The target, an NlpC/P60 domain-containing protein from Pseudomonadota: MDRPAYLRSLIGRPWSSSASCWHLAREVEREMFGRELPDAEVPSLPSWRWMIESIEGHPERARWREVERRPHGLVTAADGALVLMARSNRPAHIGVWLRPEQAIIHADQGAGVMLELMTTLRARGWARLRFYEPI

The starting design, a 65-residue minibinder: MIFGEDDDYIYLIPISRKYEKDGRIYEDLYLFPYDKKKGTLMILYFHILLSGKRSVEYSMKTYPV

Modelled complex:
């Protein structure tokens, strides 16, 4: 796999109901990490609580462990970790952690597929983050 | 100099330059993860629009060390 060429091919894709945050996460996990995530119906505007409850109640959860996040410094989650993320009072998103890039790739309704760098996450209001890495 | 480390990578000091052009704020960011298992230095480059509608250009090259 040519990692930078693949990632560039994703950046800039428009968001749609058939190309949502979960759809992107499933593709990235399959193509880059060889994992098949379950198909699931994710609402177009899921709340943070809905997202947490859905993850915690799903059988797939047993294949993942939550990574403790430090206030500062590097995120040590494994490459390909799932990232549950939300801005204050906004719908939750799910993305995929890219460890050497120190970035999250996710599909945003307004901007399409974006590579969200850790250095800009706080400035853009992503105040809620949970990282889940495969066991 | 080392900026940080995890199990797979040593991250050398990044290079970042932020600037304003035509009322927009941009960043040129270079990351230098060293892959400990492969013994290769990665040079990651990002050209980022920080203001308004978000955009990122990304490239990578690898060098054996």
């Amino acid at each position: 796999m040519d990692r930078p060429a693949y990632l560039r091919s994703l950046i800039g894709r428009p968001w749609s109901s058939s190309a949502s945050c979960w759809h992107l996460a499933r593709e990235v996990e399959r193509e880059m990490f060889g994992r098949e995530l379950p198909d699931a119906e994710v609402p177009s505007l899921p709340s943070w609580r809905w997202m947490i409850e859905s993850i915690e109640g799903h059988p797939e959860r047993a294949r993942w462990r939550e990574v403790e996040r430090r206030p500062h410094g590097l995120v040590t989650a494994a490459d390909g970790a799932l990232v549950l993320m939300a801005r204050s009072n906004r719908p939750a998103h799910i993305g995929v952690w890219l460890r050497p890039e120190q970035a999250i790739i996710h599909a945003d309704q307004g901007a399409g597929v974006m590579l969200e760098l850790m250095t800009t996450l706080r400035a853009r209001g992503w105040a809620r983050l949970r990282f889940y890495e495969p066991i | 100099m080392i900026f940080g480390e995890d199990d797979d990578y040593i991250y050398l000091i990044p290079i970042s330059r932020k600037y304003e052009k035509d009322g927009r704020i941009y960043e040129d960011l270079y990351l230098f993860p060293y892959d400990k298992k492969k013994g290769t230095l990665m040079i990651l480059y990002f050209h980022i629009l920080l203001s308004g509608k978000r955009s990122v250009e990304y490239s990578m090259k690898t060098y054996p060390v």

The binder lays its strands across a site of mixed character. On one side, its Asp6 and Asp8 form salt bridges with target Arg99, while its Phe3 and Tyr11 rest against target Leu74. In the middle, binder Tyr9, Tyr11, Pro33 and Met42 gather around target Pro100, and binder Leu31 and Leu44 meet target Glu101. Further along, binder Phe46 covers target Leu115 and Leu117, and binder Tyr58 and Met60 reach the helix carrying target Pro4.

All structures and outcomes here are computed from models of the interface, and none is measured. Each trial modifies the best design so far, called the parent.

## Trial 1: R54P

R54P is predicted to be advantageous. In its binder loop, Arg54 makes a salt bridge with target Glu116, but it also brings a positive charge close to target Arg124. Proline gives up the salt bridge while staying in contact with target Met114 and Arg124. Relief from charge repulsion probably outweighs the lost pairing, and a stiffer loop may help. This variant becomes the parent.

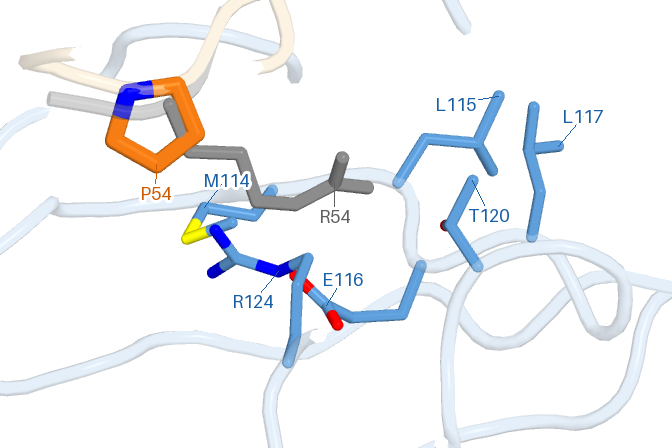
R54P near target Met114, Glu116 and Arg124, with the old side chain in gray, the new one in orange and target residues in blue. Throughout, dashed lines are the polar contacts of just the one model drawn; the text follows the consensus of the predictions, so the two can differ.

## Trial 2: L50K

L50K is predicted to be tolerated, with little change either way. Binder Leu50 lies in a loop and only grazes target Thr120, as does the lysine. So marginal a contact seems indifferent to whether the side chain is hydrophobic or charged. The parent keeps leucine.

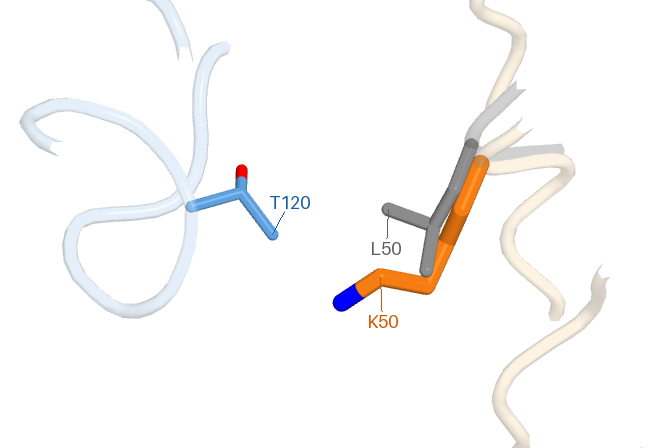
L50K beside target Thr120.

## Trial 3: I25T

The prediction for I25T is neutral: the substitution is tolerated. This position on the binder's fourth strand makes no persistent contact with the target as either isoleucine or threonine. Both are beta-branched and generally suit a strand. The substitution is not carried forward.

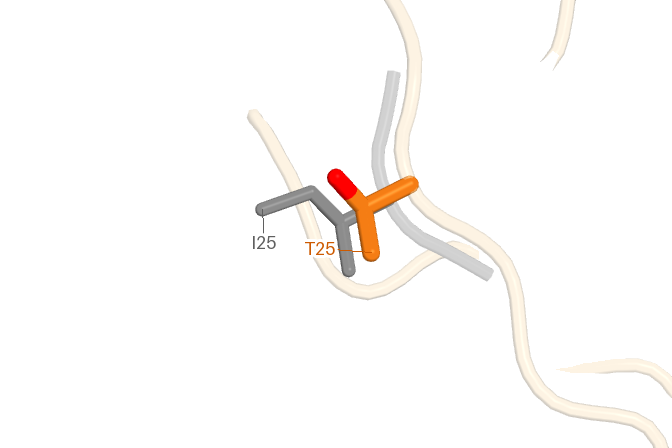
I25T on the binder, with no target residue near enough to draw.

## Trial 4: Y58F

Y58F is predicted to be severely damaging. On the binder's sixth strand, Tyr58 lies against target Pro4, Leu7 and Glu101, hydrogen-bonds to that glutamate and makes a backbone hydrogen bond with target Arg8. With phenylalanine, the binder cannot be placed reliably, so there are no new contacts to inspect. Only the hydroxyl has been removed, which suggests that its bond to target Glu101 helps seat this parent. Tyrosine stays.

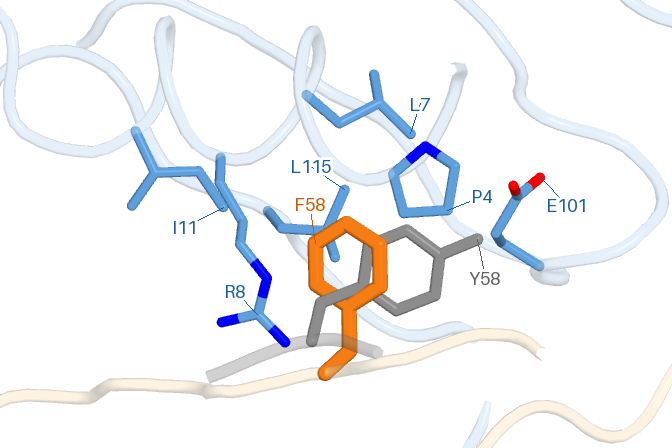
Y58F among target Pro4, Leu7, Arg8 and Glu101.

## Trial 5: P33G

A damaging effect is predicted for P33G. Binder Pro33, on the fourth strand, leans on target Pro100, whereas glycine has no side chain to maintain the contact. Binder Tyr11 also loses its hydrogen bond to the backbone of target Arg99. The missing bulk and extra backbone freedom may together loosen this region, and the parent is retained.

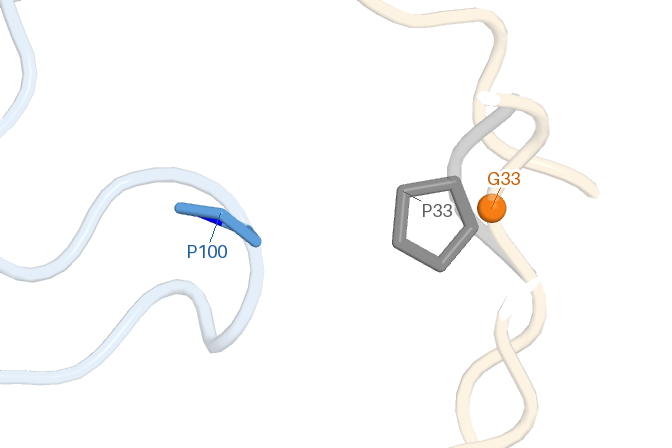
P33G next to target Pro100.

## Trial 6: Y58H

Y58H is predicted to be damaging. Histidine holds none of the tyrosine's contacts steadily, and the binder shifts on the target. Binder Pro14 now meets target Leu117, binder Met42 leaves target Pro100, and the contacts around target Arg99 rearrange. Histidine can form hydrogen bonds, but its shorter side chain probably cannot reproduce tyrosine's combination of a broad ring and a distant polar tip. The variant is set aside.

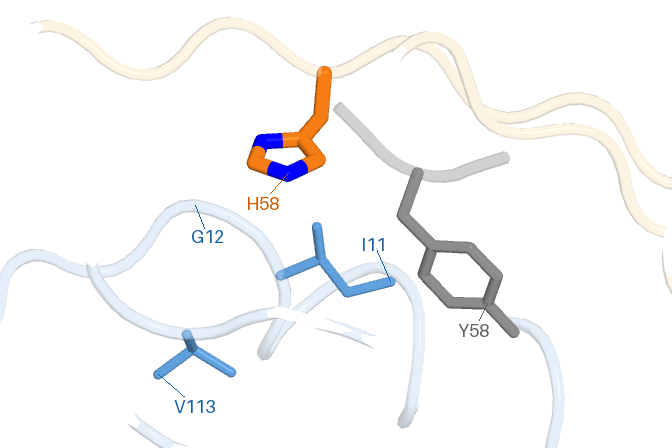
Y58H with the old binder laid onto the new pose, near target Ile11, Gly12 and Val113.

## Trial 7: I48W

For I48W, the predicted damage is large. Binder Ile48, on the fifth strand, sits against target Leu117. Tryptophan keeps that contact and extends to target Thr120, but binder Tyr11 loses its hydrogen bond to the backbone of target Arg99. The contacts alone hardly explain so large a loss, though the bulky indole may disturb how the sheet settles. Isoleucine remains.

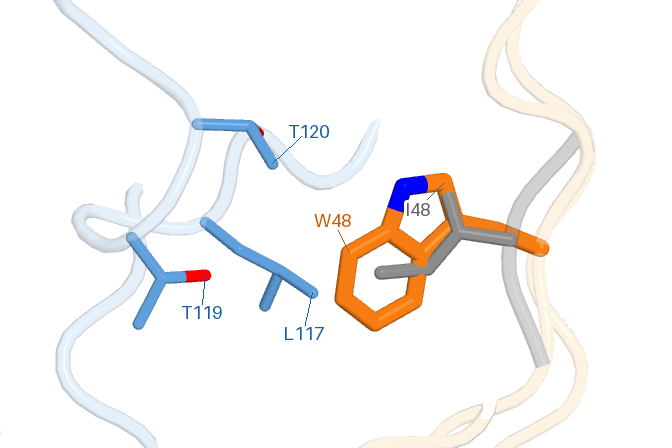
I48W alongside target Leu117, Thr119 and Thr120.

## Trial 8: L29V

L29V is predicted to be advantageous. From the binder's fourth strand, Leu29 only brushes target Leu117 and Thr119, yet the smaller valine settles against Leu117. Elsewhere, binder Val56 gains contact with target Ile11 and Leu115, and binder Asp8 closes in on target Arg99 as binder Tyr9 leaves it. Valine favors strand geometry and may let the sheet fit more closely. It passes into the parent.

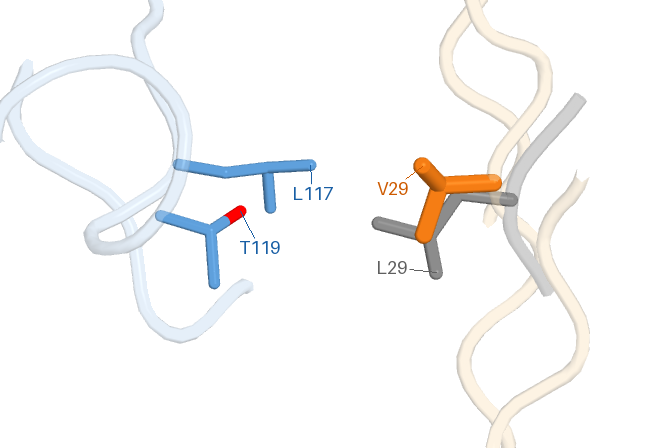
L29V facing target Leu117 and Thr119.

## Trial 9: F3Q/L44H

Together, F3Q/L44H are predicted to be advantageous. On the binder's first strand, Gln3 rests on target Leu74, which Phe3 only skims in the parent. On the fifth, His44 keeps the leucine's contact with target Glu101 and adds target Pro100. Binder Phe46 gains target Ala103, although binder Tyr11 and Pro33 ease away from target Pro100 and binder Asp8 lies less closely on target Arg99. A polar ring plausibly suits the glutamate's surroundings better than leucine does, but neither substitution is tested alone. Both are kept.

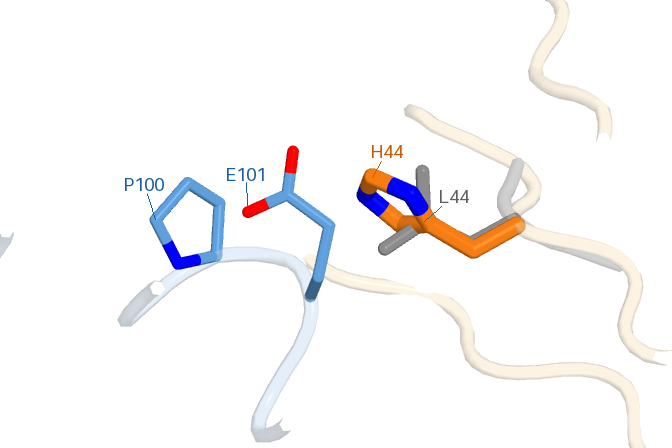
L44H beside target Pro100 and Glu101.

## Trial 10: D6E/Y11R

The pair D6E/Y11R is predicted to be strongly damaging. Binder Glu6 makes a backbone hydrogen bond with target Arg99 in place of the aspartate's salt bridge. Binder Asp8 loses its bridge too, although neighboring Asp7 gains one. On the second strand, Arg11 keeps contact with target Gln102 and bonds to the backbone of target Arg99 and Pro100, but it brings like charges together. Target Leu74 loses both binder Tyr11 and Gln3. Repulsion at target Arg99 and poorer packing could each contribute, and the parent stands.

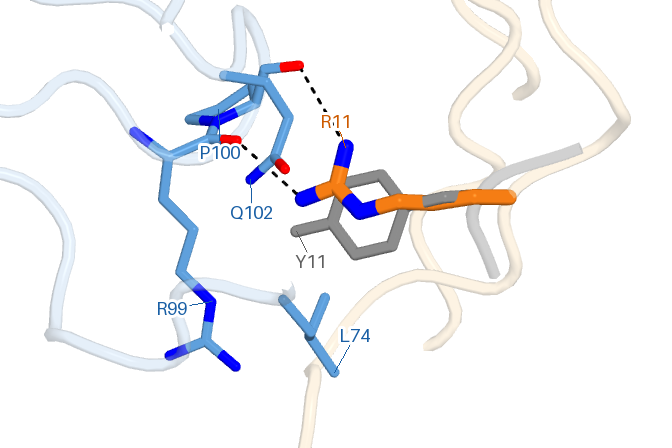
Y11R among target Leu74, Arg99, Pro100 and Gln102.

## Trial 11: Q3K/Y11R/F46Y

Q3K/Y11R/F46Y is predicted to be damaging. Binder Lys3 and Arg11 both let go of target Leu74, and Arg11 again bonds to the backbone of target Arg99 while approaching its positive charge. Binder Tyr46 preserves the phenylalanine's contacts with target Ala103, Leu115 and Leu117 and adds a hydrogen bond to the backbone of target Glu101. The new bonds apparently fail to offset the added charge and lost packing, though the effect of F46Y alone is unknown. None is carried forward.

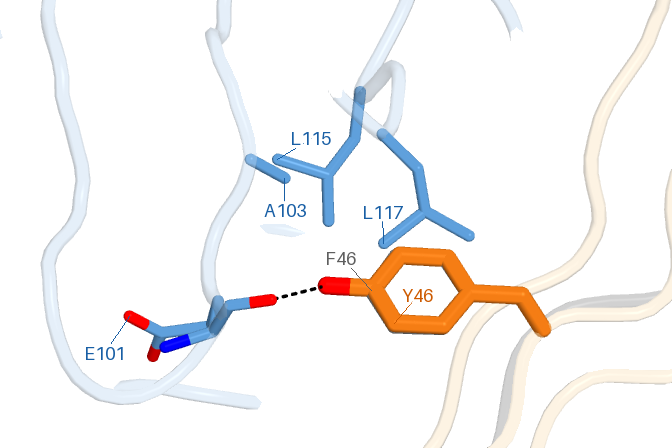
F46Y against target Glu101, Ala103, Leu115 and Leu117.

## Trial 12: Y11P/Y58V

Severe damage is predicted for Y11P/Y58V. In the parent, binder Tyr11 contacts target Leu74 and Gln102, while binder Tyr58 nestles among target Pro4, Leu7, Glu101 and Leu115. Without them, the model finds no trustworthy arrangement of the complex. Proline may disrupt the second strand, and valine is probably too short to fill a tyrosine's place, but their effects cannot be separated. Both tyrosines stay.

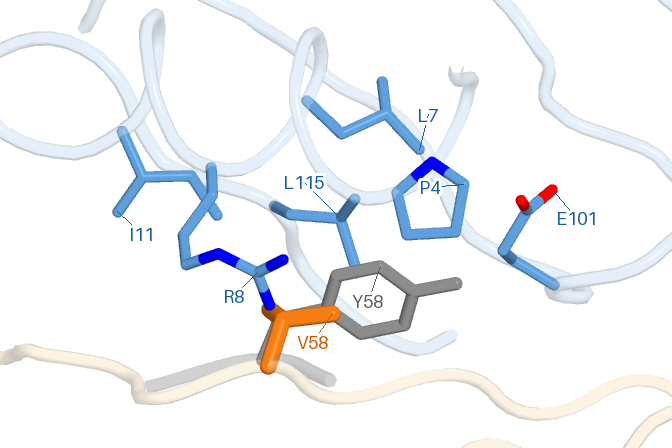
Y58V near target Pro4, Leu7, Glu101 and Leu115.

## Trial 13: E27L/P33V/S55T

E27L/P33V/S55T is predicted to be advantageous. Before and after, these binder positions make only glancing contact with target Thr120, Pro100 and Met114, respectively. The visible gain lies elsewhere, in a hydrogen bond from binder His44 to the backbone of target Pro100. All three positions are in strands, where valine and threonine are especially comfortable, so a better-formed sheet is a reasonable guess. No single substitution can take the credit, and the set enters the parent.

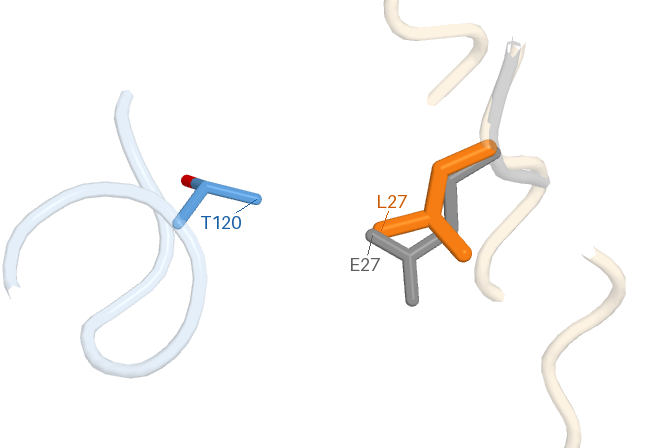
E27L near target Thr120.

## Trial 14: Q3E

Q3E is predicted to be tolerated, leaving the design about level with the parent. Glutamate lies against target Leu74 just as binder Gln3 does. The two have nearly the same shape, which seems sufficient to preserve the contact despite the negative charge. Glutamine is retained.

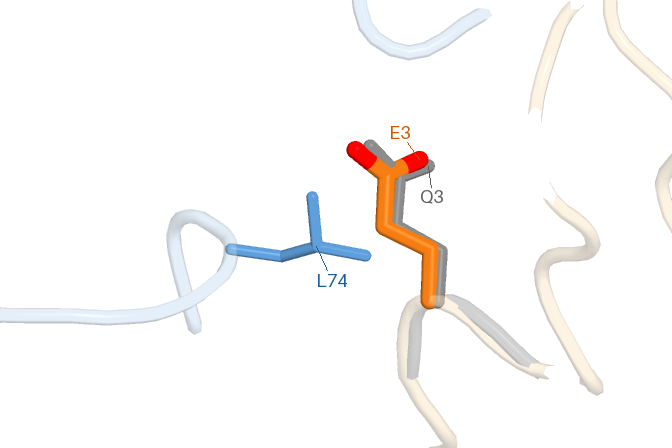
Q3E next to target Leu74.

## Trial 15: Q3M/D6V/S59N

The combination Q3M/D6V/S59N is predicted to be damaging. Binder Met3 maintains contact with target Leu74, and binder Asn59 hydrogen-bonds to target Arg8, which serine scarcely reaches. Binder Val6 touches target Thr76 and Arg99 but cannot form a salt bridge, and binder Asp8 loses its bridge as Asp7 gains one. Binder Tyr11 replaces Tyr9 against target Pro100 and bonds to the backbone of target Arg99. Weaker charge pairing is a plausible cause, though D6V is not isolated. The parent is unchanged.

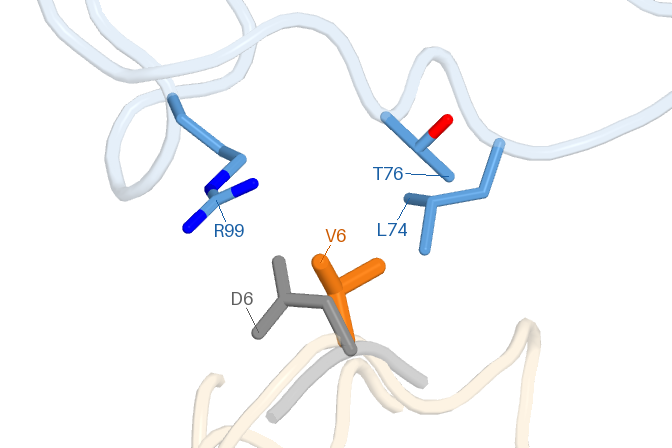
D6V beside target Leu74, Thr76 and Arg99.

## Trial 16: L50I

L50I is predicted to be tolerated, with no appreciable effect. Isoleucine loses the faint contact between binder Leu50 and target Thr120. As with lysine here, the result suggests that this loop position contributes little to the interface. Leucine stays.

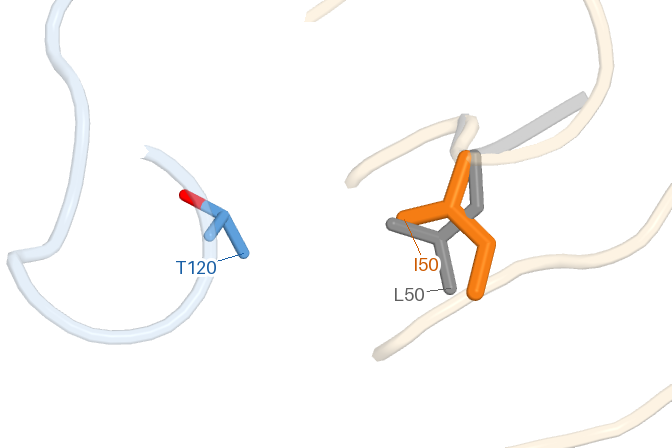
L50I with target Thr120.

## The best design and what the target favors

The best design comes from trial 13 and carries F3Q/E27L/L29V/P33V/L44H/R54P/S55T. It is predicted to be far better than the start, and its interface is modelled with confidence.

Its sequence: MIQGEDDDYIYLIPISRKYEKDGRIYLDVYLFVYDKKKGTLMIHYFHILLSGKPTVEYSMKTYPV

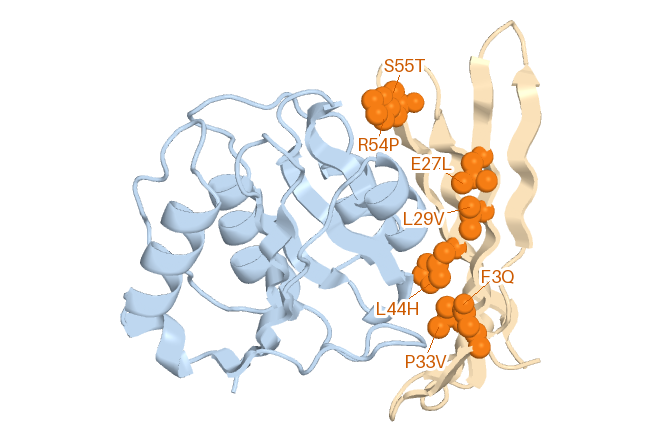
The whole final complex, with the target in pale blue, the binder in pale orange and side chains that differ from the start as orange spheres.

The predictions favor tyrosine at binder position 58, against target Pro4, Leu7, Glu101 and Leu115, where neither phenylalanine nor histidine can stand in. The neighboring hydrophobic surface suits binder Phe46 over target Ala103, Leu115 and Leu117, supported by compact valines at binder positions 29 and 56. Around target Arg99, the favored designs keep aspartates at binder positions 6 and 8, with Tyr11 and glutamine or glutamate at position 3 covering target Leu74. Binder His44 offers a polar partner to target Pro100 and Glu101, although its benefit is seen only alongside F3Q.

The predictions argue against positive charge near the target's arginines: proline outperforms arginine at binder position 54, and both combinations containing Y11R fare poorly. They also disfavor tryptophan at binder position 48 and glycine at 33, while positions 25 and 50 accept the substitutions tried. Overall, they favor a well-seated sheet with its tyrosines and acidic residues intact over extra hydrogen bonds gained at their expense.